A phenylalanine in a surface loop is the most distinctive residue of this site, which is otherwise rich in charged side chains. The target is a probable thymidylate kinase from Archaea, and the binder is an 87-residue minibinder. Structures and outcomes here are computed rather than measured, with each effect on binding read from a predicted complex.

Target: MFIVFEGIDGSGKSTIARRIAKHLSSLGHDIFLTEEPTTTWMGKDVRRAIEEEKNPLSQALLFFADRAEHVEAIKKNLEDGKIVISDRYVYSTFAYQGAQMEKLMPLDKALKWLEGVYEPMRLDPDMVILLKIEPRRGLDFVNTRDFKEKFEREEFLERVQDIYMDLADKYGFFVVDSNRNLNEVYEDVRKIIDDRI

Starting binder: SKLLWLSYFLSDPFAARGYRVAMADPDASDEEKVRRFREGAREARREEEAEIGPFDDEDDEDGIGGFELRSLEDLEEDFRASLRLLR

In silico complex, binder last:
Amino acid sequence: MFIVFEGIDGSGKSTIARRIAKHLSSLGHDIFLTEEPTTTWMGKDVRRAIEEEKNPLSQALLFFADRAEHVEAIKKNLEDGKIVISDRYVYSTFAYQGAQMEKLMPLDKALKWLEGVYEPMRLDPDMVILLKIEPRRGLDFVNTRDFKEKFEREEFLERVQDIYMDLADKYGFFVVDSNRNLNEVYEDVRKIIDDRI
Amino acid sequence: SKLLWLSYFLSDPFAARGYRVAMADPDASDEEKVRRFREGAREARREEEAEIGPFDDEDDEDGIGGFELRSLEDLEEDFRASLRLLR
């Protein structure tokens, strides 16, 4: 079983994913918990490209290079009978890089190109959990004195969230409201997963 | 952009705690911010492990799968990158 967690920053996504991994381990499942960008040198190069503000097409292609190797590791762990949990996957690239590329081309063309690059390495998750949160709430950890920059971040994350919601409809994501207490969010996610394991 | 970087960095809950602790005094030196980051991130990890158990130690005894997650050293490197971007 291959489970993916998606969401904008501040959604509690990584905390929920770690707690689900521990829960399933306590039930006797063999778990492979991973993330994108990966911890490999390719994942470090993705992070460097983001830090250096490289072209969105370059960032997307580096994500796909990292993901091409990551999919092989995921397949191996699935063949070994493990449950794989990934904190972010291709849908992060569709949402974030799709939003960046929308400045260069229509969104539908951007997503079509990104989906085309994905196709040769395609591995569909059994479940995608999208943690939905208000972008302002997700930004409360960012400490900046530039209010114009803060509003631009909010607008960008609103667009990313909108694209995630379109992807949820297209790919059948489980959308969970994250504007609640973390334990309430965790229990809803746990129930969804336990009902389908 | 800075926003995309912060999105990936602050998605990690230990990074998020470390960042909040480090940036509580925005006028502190970079090296003082790094020390506060590491302490905040380490404390958050200890609290999470106290609540739900250690992430790594149970893998060897019960057939529990491996966890491929970033170290505190990786998070500190990313925090240093964040300081450069915020300048």

Each round modifies the parent sequence, meaning the best design so far. Substitutions are always in the binder, and the contact partners are always target residues.

Round 1 combines p.Glu51Lys and p.Ile52Val. Binder Glu51 forms a salt bridge with target Arg19, while Ile52 rests against Arg19 and Lys22. The variant comes out far ahead in the prediction and becomes the parent sequence. Val52 keeps both contacts, and binder Ile64 gains Lys76 and Lys82. Lys51 puts like charge beside Arg19, so local chemistry does not explain the gain.

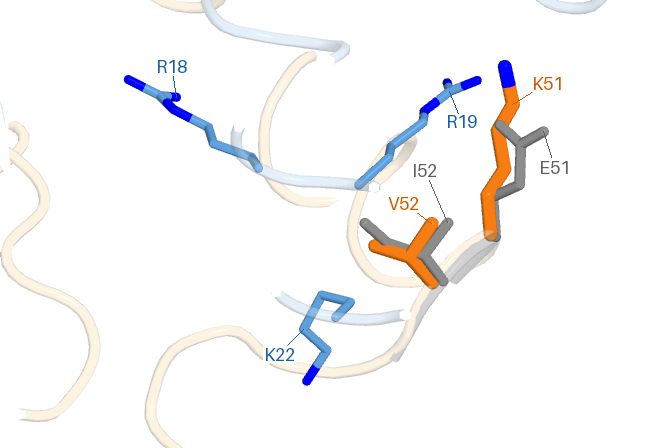
Substitutions p.Ile52Val and p.Glu51Lys near target Arg18, Arg19 and Lys22, with old side chains gray, new ones orange and target residues blue. Each close-up shows one of several predicted models, with close polar atoms joined by dashes; some don't hold up in repeat predictions, and the text doesn't count them.

Round 2 tries p.Leu6Arg, p.Tyr19Trp and p.Arg84Leu. Leu6 touches Val142, Tyr19 touches the loop phenylalanine, Phe141, and Arg84 pairs with target Glu51. The modelled interaction gets much weaker, with no reliable placement of the binder. Charge or bulk against the hydrophobic loop could be responsible, as could the lost salt bridge.

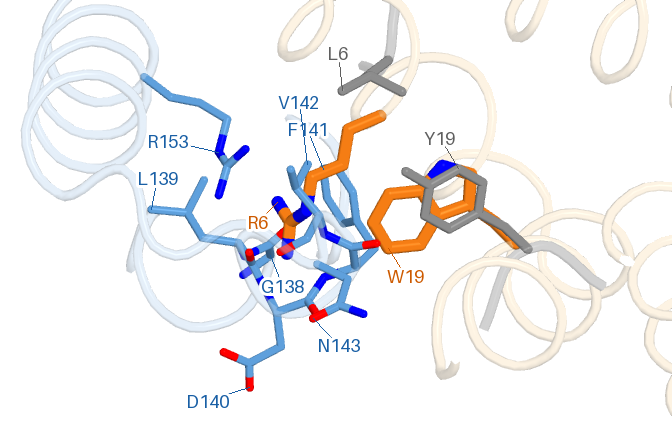
Substitutions p.Tyr19Trp and p.Leu6Arg, overlaid on the parent pose near target Phe141 and Val142.

Round 3 makes p.Gly53Asn, in a loop grazing Lys22, and p.Leu69Tyr, in helix 4 against Arg18. This pair falls far behind in the prediction, and its docking is uncertain. Tyrosine may be too large here, or the loop may need glycine's flexibility.

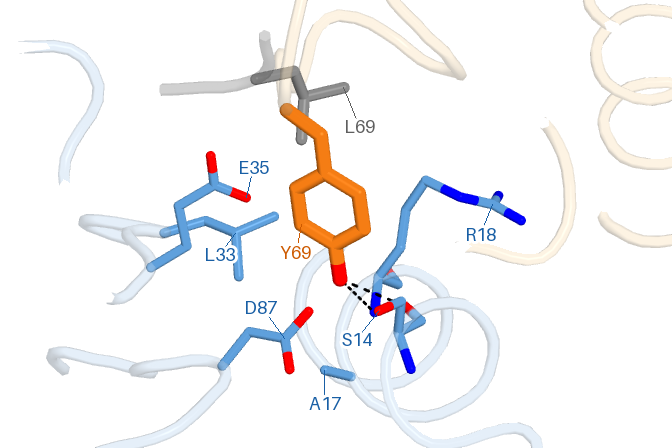
Substitution p.Leu69Tyr near target Arg18, Leu33 and Glu35.

Round 4 brings p.Ser1Asp and p.Ser11Ala. Ser1 lies against Glu53, and Ser11 hydrogen-bonds to Ser14 and Arg88. The modelled interaction weakens sharply. Both new residues make only glancing contacts, and Ile64 loses its recent gains. Removing the Ser11 hydroxyl plausibly hurts, though so might placing an acid near Glu53.

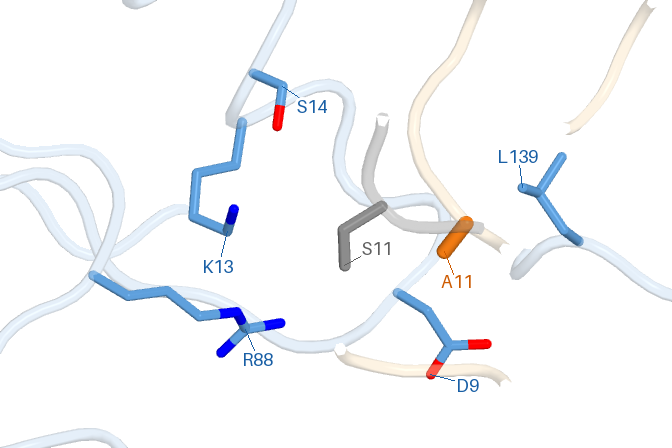
Substitution p.Ser11Ala near target Asp9, Ser14 and Arg88.

Round 5 tests p.Phe14Tyr and p.Asp57Gln, where Phe14 brushes Arg18 and Asp57 pairs with Lys22. The prediction comes out about level, so the parent sequence stays. Tyr14 still brushes Arg18, while Gln57 has no lasting partner. That salt bridge may be dispensable, or offset by packing changes elsewhere.

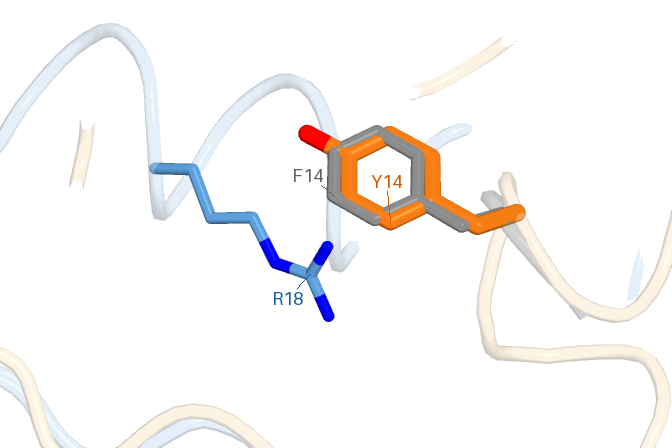
Substitution p.Phe14Tyr beside target Arg18.

Round 6 introduces p.Tyr19Phe, p.Ser71Lys and p.Asp74Gln. Tyr19 in helix 2 meets Phe141; in helix 4, Ser71 has no steady partner and Asp74 pairs with Lys44. The modelled interaction gets stronger, and all three carry forward. In a shifted pose, Phe19 covers Phe141 and Val142, and Lys71 forms a salt bridge with Glu35 despite nearby Arg47. Gln74 hydrogen-bonds to Lys44 and touches Thr39 and Arg47. Better hydrophobic coverage and the new charge pair may both contribute.

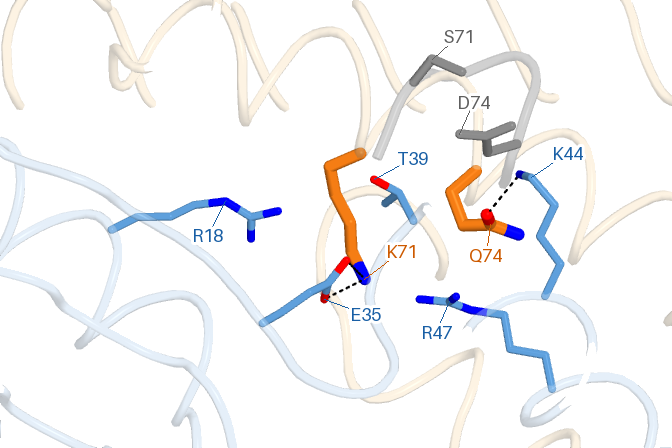
Substitutions p.Asp74Gln and p.Ser71Lys near target Glu35, Thr39, Lys44 and Arg47.

Round 7 pairs p.Glu68Lys with p.Leu85Asn. Glu68 forms a salt bridge with Arg18, and Leu85 leans on target Glu51. The variant lands far behind in the prediction, without a dependable pose. Turning attraction to Arg18 into repulsion is a likely cause, although the leucine's loss is not tested separately.

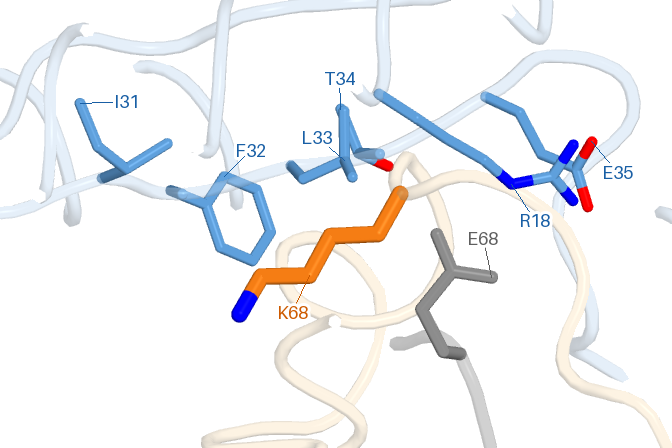
Substitution p.Glu68Lys, overlaid on the parent pose near target Arg18 and Leu33.

Round 8 makes p.Phe19Leu and p.Asp56Asn. Phe19 spans Phe141 and Val142, while Asp56 skims Lys22 and Ser25. The modelled interaction gets weaker. Leu19 reaches only Phe141, Asn56 holds no contact, and binder Ser1 loses its hydrogen bonds. Leucine perhaps covers the loop less well than a flat ring does.

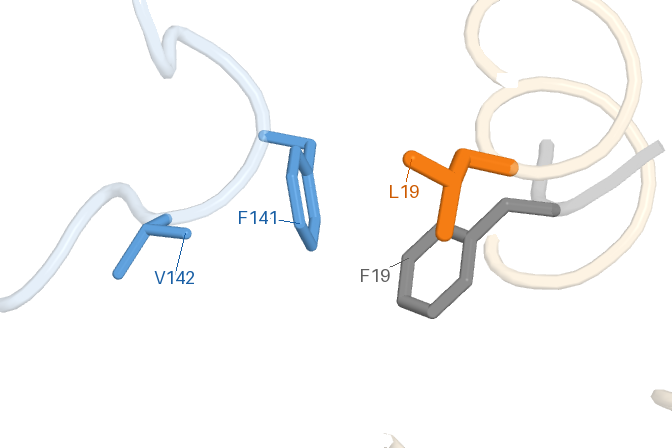
Substitution p.Phe19Leu beside target Phe141 and Val142.

Round 9 tries p.Trp5Phe and p.Pro54Ser. Trp5 in helix 1 sits against Arg47, Ile50 and Glu51, and the Pro54 backbone hydrogen-bonds to Lys22. This variant comes out ahead in the prediction and becomes the parent sequence. Phe5 retains Ile50 and Glu51, and Ser54 keeps the backbone bond. Binder Leu4 gains Leu157, and Tyr8 gains Asp9 and Arg88, so the smaller ring may let helix 1 settle better.

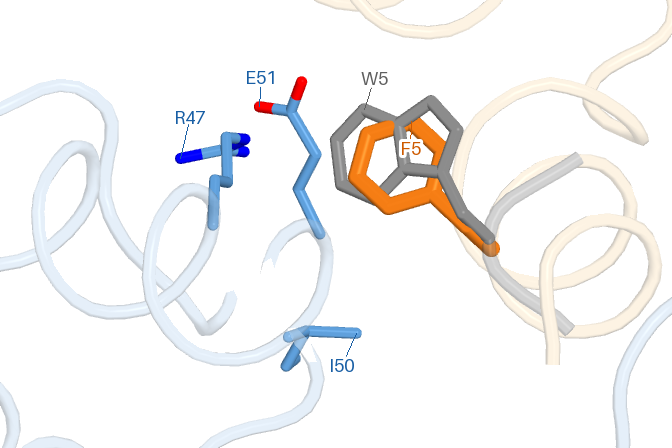
Substitution p.Trp5Phe near target Arg47, Ile50 and Glu51.

Round 10 changes helix 4 with p.Glu68Met, p.Lys71Thr and p.Gln74Asp. The old residues make polar contacts with Arg18, Glu35 and Lys44, respectively. The result is a much weaker modelled interaction. The pose shifts, Met68 lies along the strand from Phe32 to Thr34, Thr71 loses touch, and Asp74 pairs with Lys44. These contacts apparently cannot replace the salt bridges to Arg18 and Glu35.

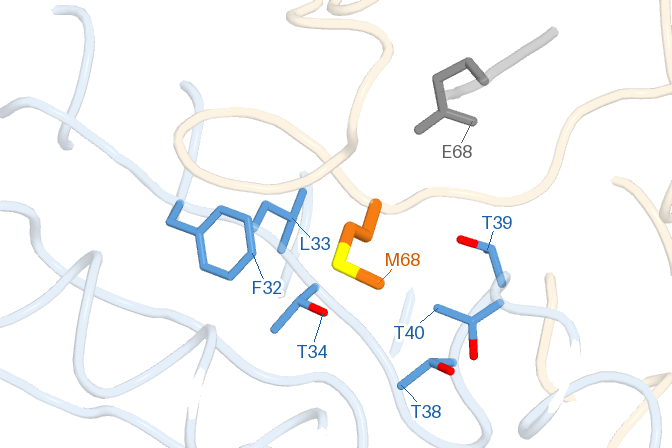
Substitution p.Glu68Met near target Phe32, Leu33 and Thr34, with the old binder overlaid on the new pose.

Round 11 combines p.Lys2Arg, p.Phe67His and p.Lys71Arg. Lys2 makes a backbone hydrogen bond to Glu149, Phe67 covers Leu33 through Glu35, and Lys71 pairs with Glu35. The prediction puts the variant far behind. Arg2 forms a salt bridge with Glu149 and His67 hydrogen-bonds to Glu35, but Arg71 leaves Glu35 and sits near Arg18, probably repelling it. Keeping a charge does not guarantee keeping its partner.

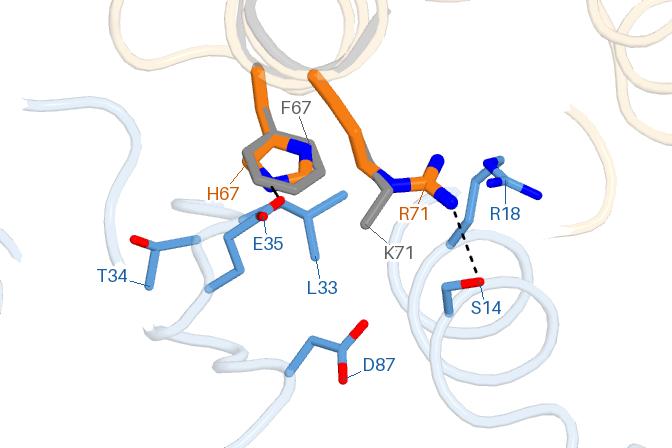
Substitutions p.Phe67His and p.Lys71Arg near target Arg18, Leu33 and Glu35.

Round 12 tests p.Phe14Leu and p.Gly53Lys. Phe14 now rests on Arg18, and Gly53 grazes Lys22. The pair comes out behind in the prediction. Neither replacement holds a contact, and binder Tyr8 loses Asp9. An aromatic face may suit arginine better, or the loop may prefer glycine.

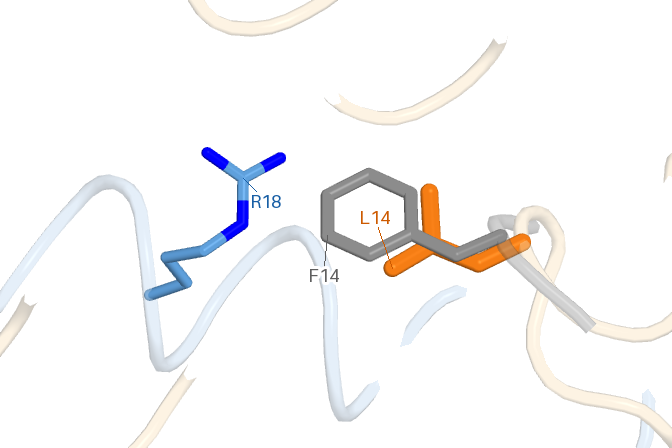
Substitution p.Phe14Leu beside target Arg18.

Round 13 brings p.Tyr8Trp and p.Ile64Phe. Tyr8 nestles among Asp9, Arg88 and Tyr96, while Ile64 touches Ala21 and Ile31. The modelled interaction gets far weaker. Trp8 keeps the backbone bond to Asp9 but moves onto Pro37 and Arg47, which binder Phe9 loses. Phe64 broadens its contacts. Tryptophan may fit the tyrosine's niche poorly and displace its neighbour.

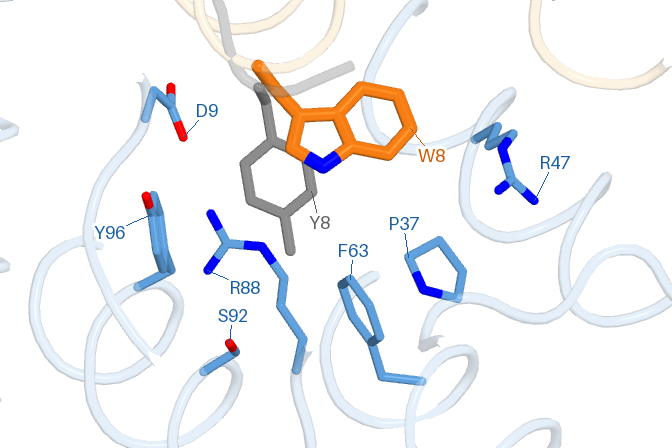
Substitution p.Tyr8Trp among target Asp9, Pro37, Arg47, Arg88 and Tyr96.

Round 14 makes p.Leu3Lys, p.Val52Tyr and p.Arg84Asn. Leu3 sits among Leu139, Thr144, Glu149 and Lys150, Val52 touches Arg19 and Lys22, and Arg84 pairs with target Glu51. The trio finishes far behind in the prediction. Lys3 keeps only Glu149, Tyr52 only Arg19, and Asn84 nothing steady. Lost nonpolar packing and the missing salt bridge are both plausible causes.

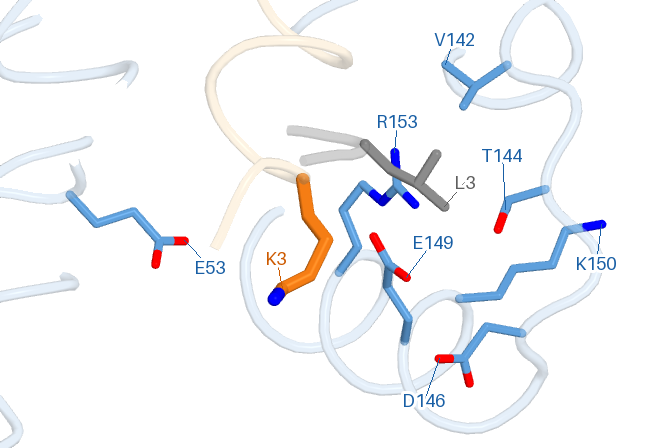
Substitution p.Leu3Lys near target Thr144, Glu149 and Lys150.

Round 15 applies p.Phe14Gln and p.Lys71Tyr to the ring on Arg18 and the charge partner of Glu35. The modelled interaction weakens greatly, and no clear binding arrangement emerges. Glutamine lacks an aromatic face and tyrosine lacks a positive charge, and either loss could matter.

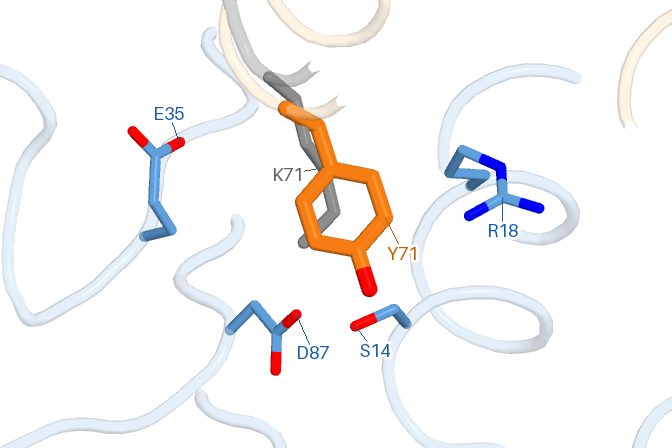
Substitution p.Lys71Tyr near target Arg18 and Glu35.

Round 16 tries p.Leu3Phe, p.Phe67Tyr and p.Asp78Phe. Leu3 fills its niche beside Leu139, Phe67 lies on the Leu33 strand, and Asp78 pairs with Arg47. The variant comes out far behind in the prediction and cannot be placed with confidence. Crowding or the removed salt bridge may explain this.

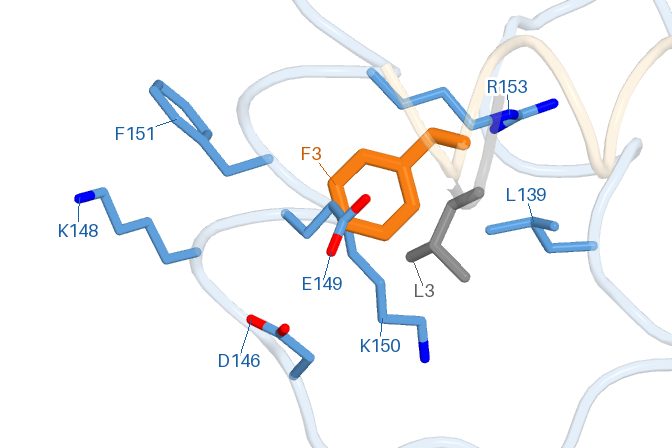
Substitution p.Leu3Phe, overlaid on the parent pose near target Leu139, Glu149 and Lys150.

The best design is the one from round 9, carrying p.Trp5Phe, p.Tyr19Phe, p.Glu51Lys, p.Ile52Val, p.Pro54Ser, p.Ser71Lys and p.Asp74Gln. It comes out far ahead of the start in the prediction, with a confidently modelled interface.

Final binder: SKLLFLSYFLSDPFAARGFRVAMADPDASDEEKVRRFREGAREARREEEAKVGSFDDEDDEDGIGGFELRKLEQLEEDFRASLRLLR

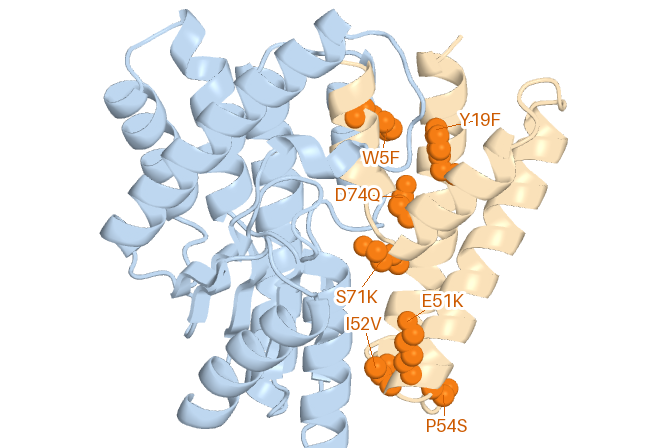
The final complex, with the target pale blue, the binder pale orange and side chains that differ from the start as orange spheres.

Since every round changes several residues, preferences at single positions are inferences. The predictions favor a closely fitted helix 1 on the binder: Leu3 beside target Leu139, Phe5 on Ile50, and Tyr8 among Asp9, Arg88 and Tyr96. In helix 2 they favor aromatic rings, with Phe14 on Arg18 and Phe19 across Phe141 and Val142, and in helix 3 a compact Val52 against Arg19 and Lys22.

Along helix 4 they favor Phe67 on the target's strand and neutral Gln74 at Lys44, together with matched charges: binder Glu68, Lys71, Asp78 and Arg84 opposite target Arg18, Glu35, Arg47 and Glu51, respectively. They disfavor variants that break those pairs, put charge at binder position 3 or 6, replace Gly53, or add bulk at position 3, 8 or 69.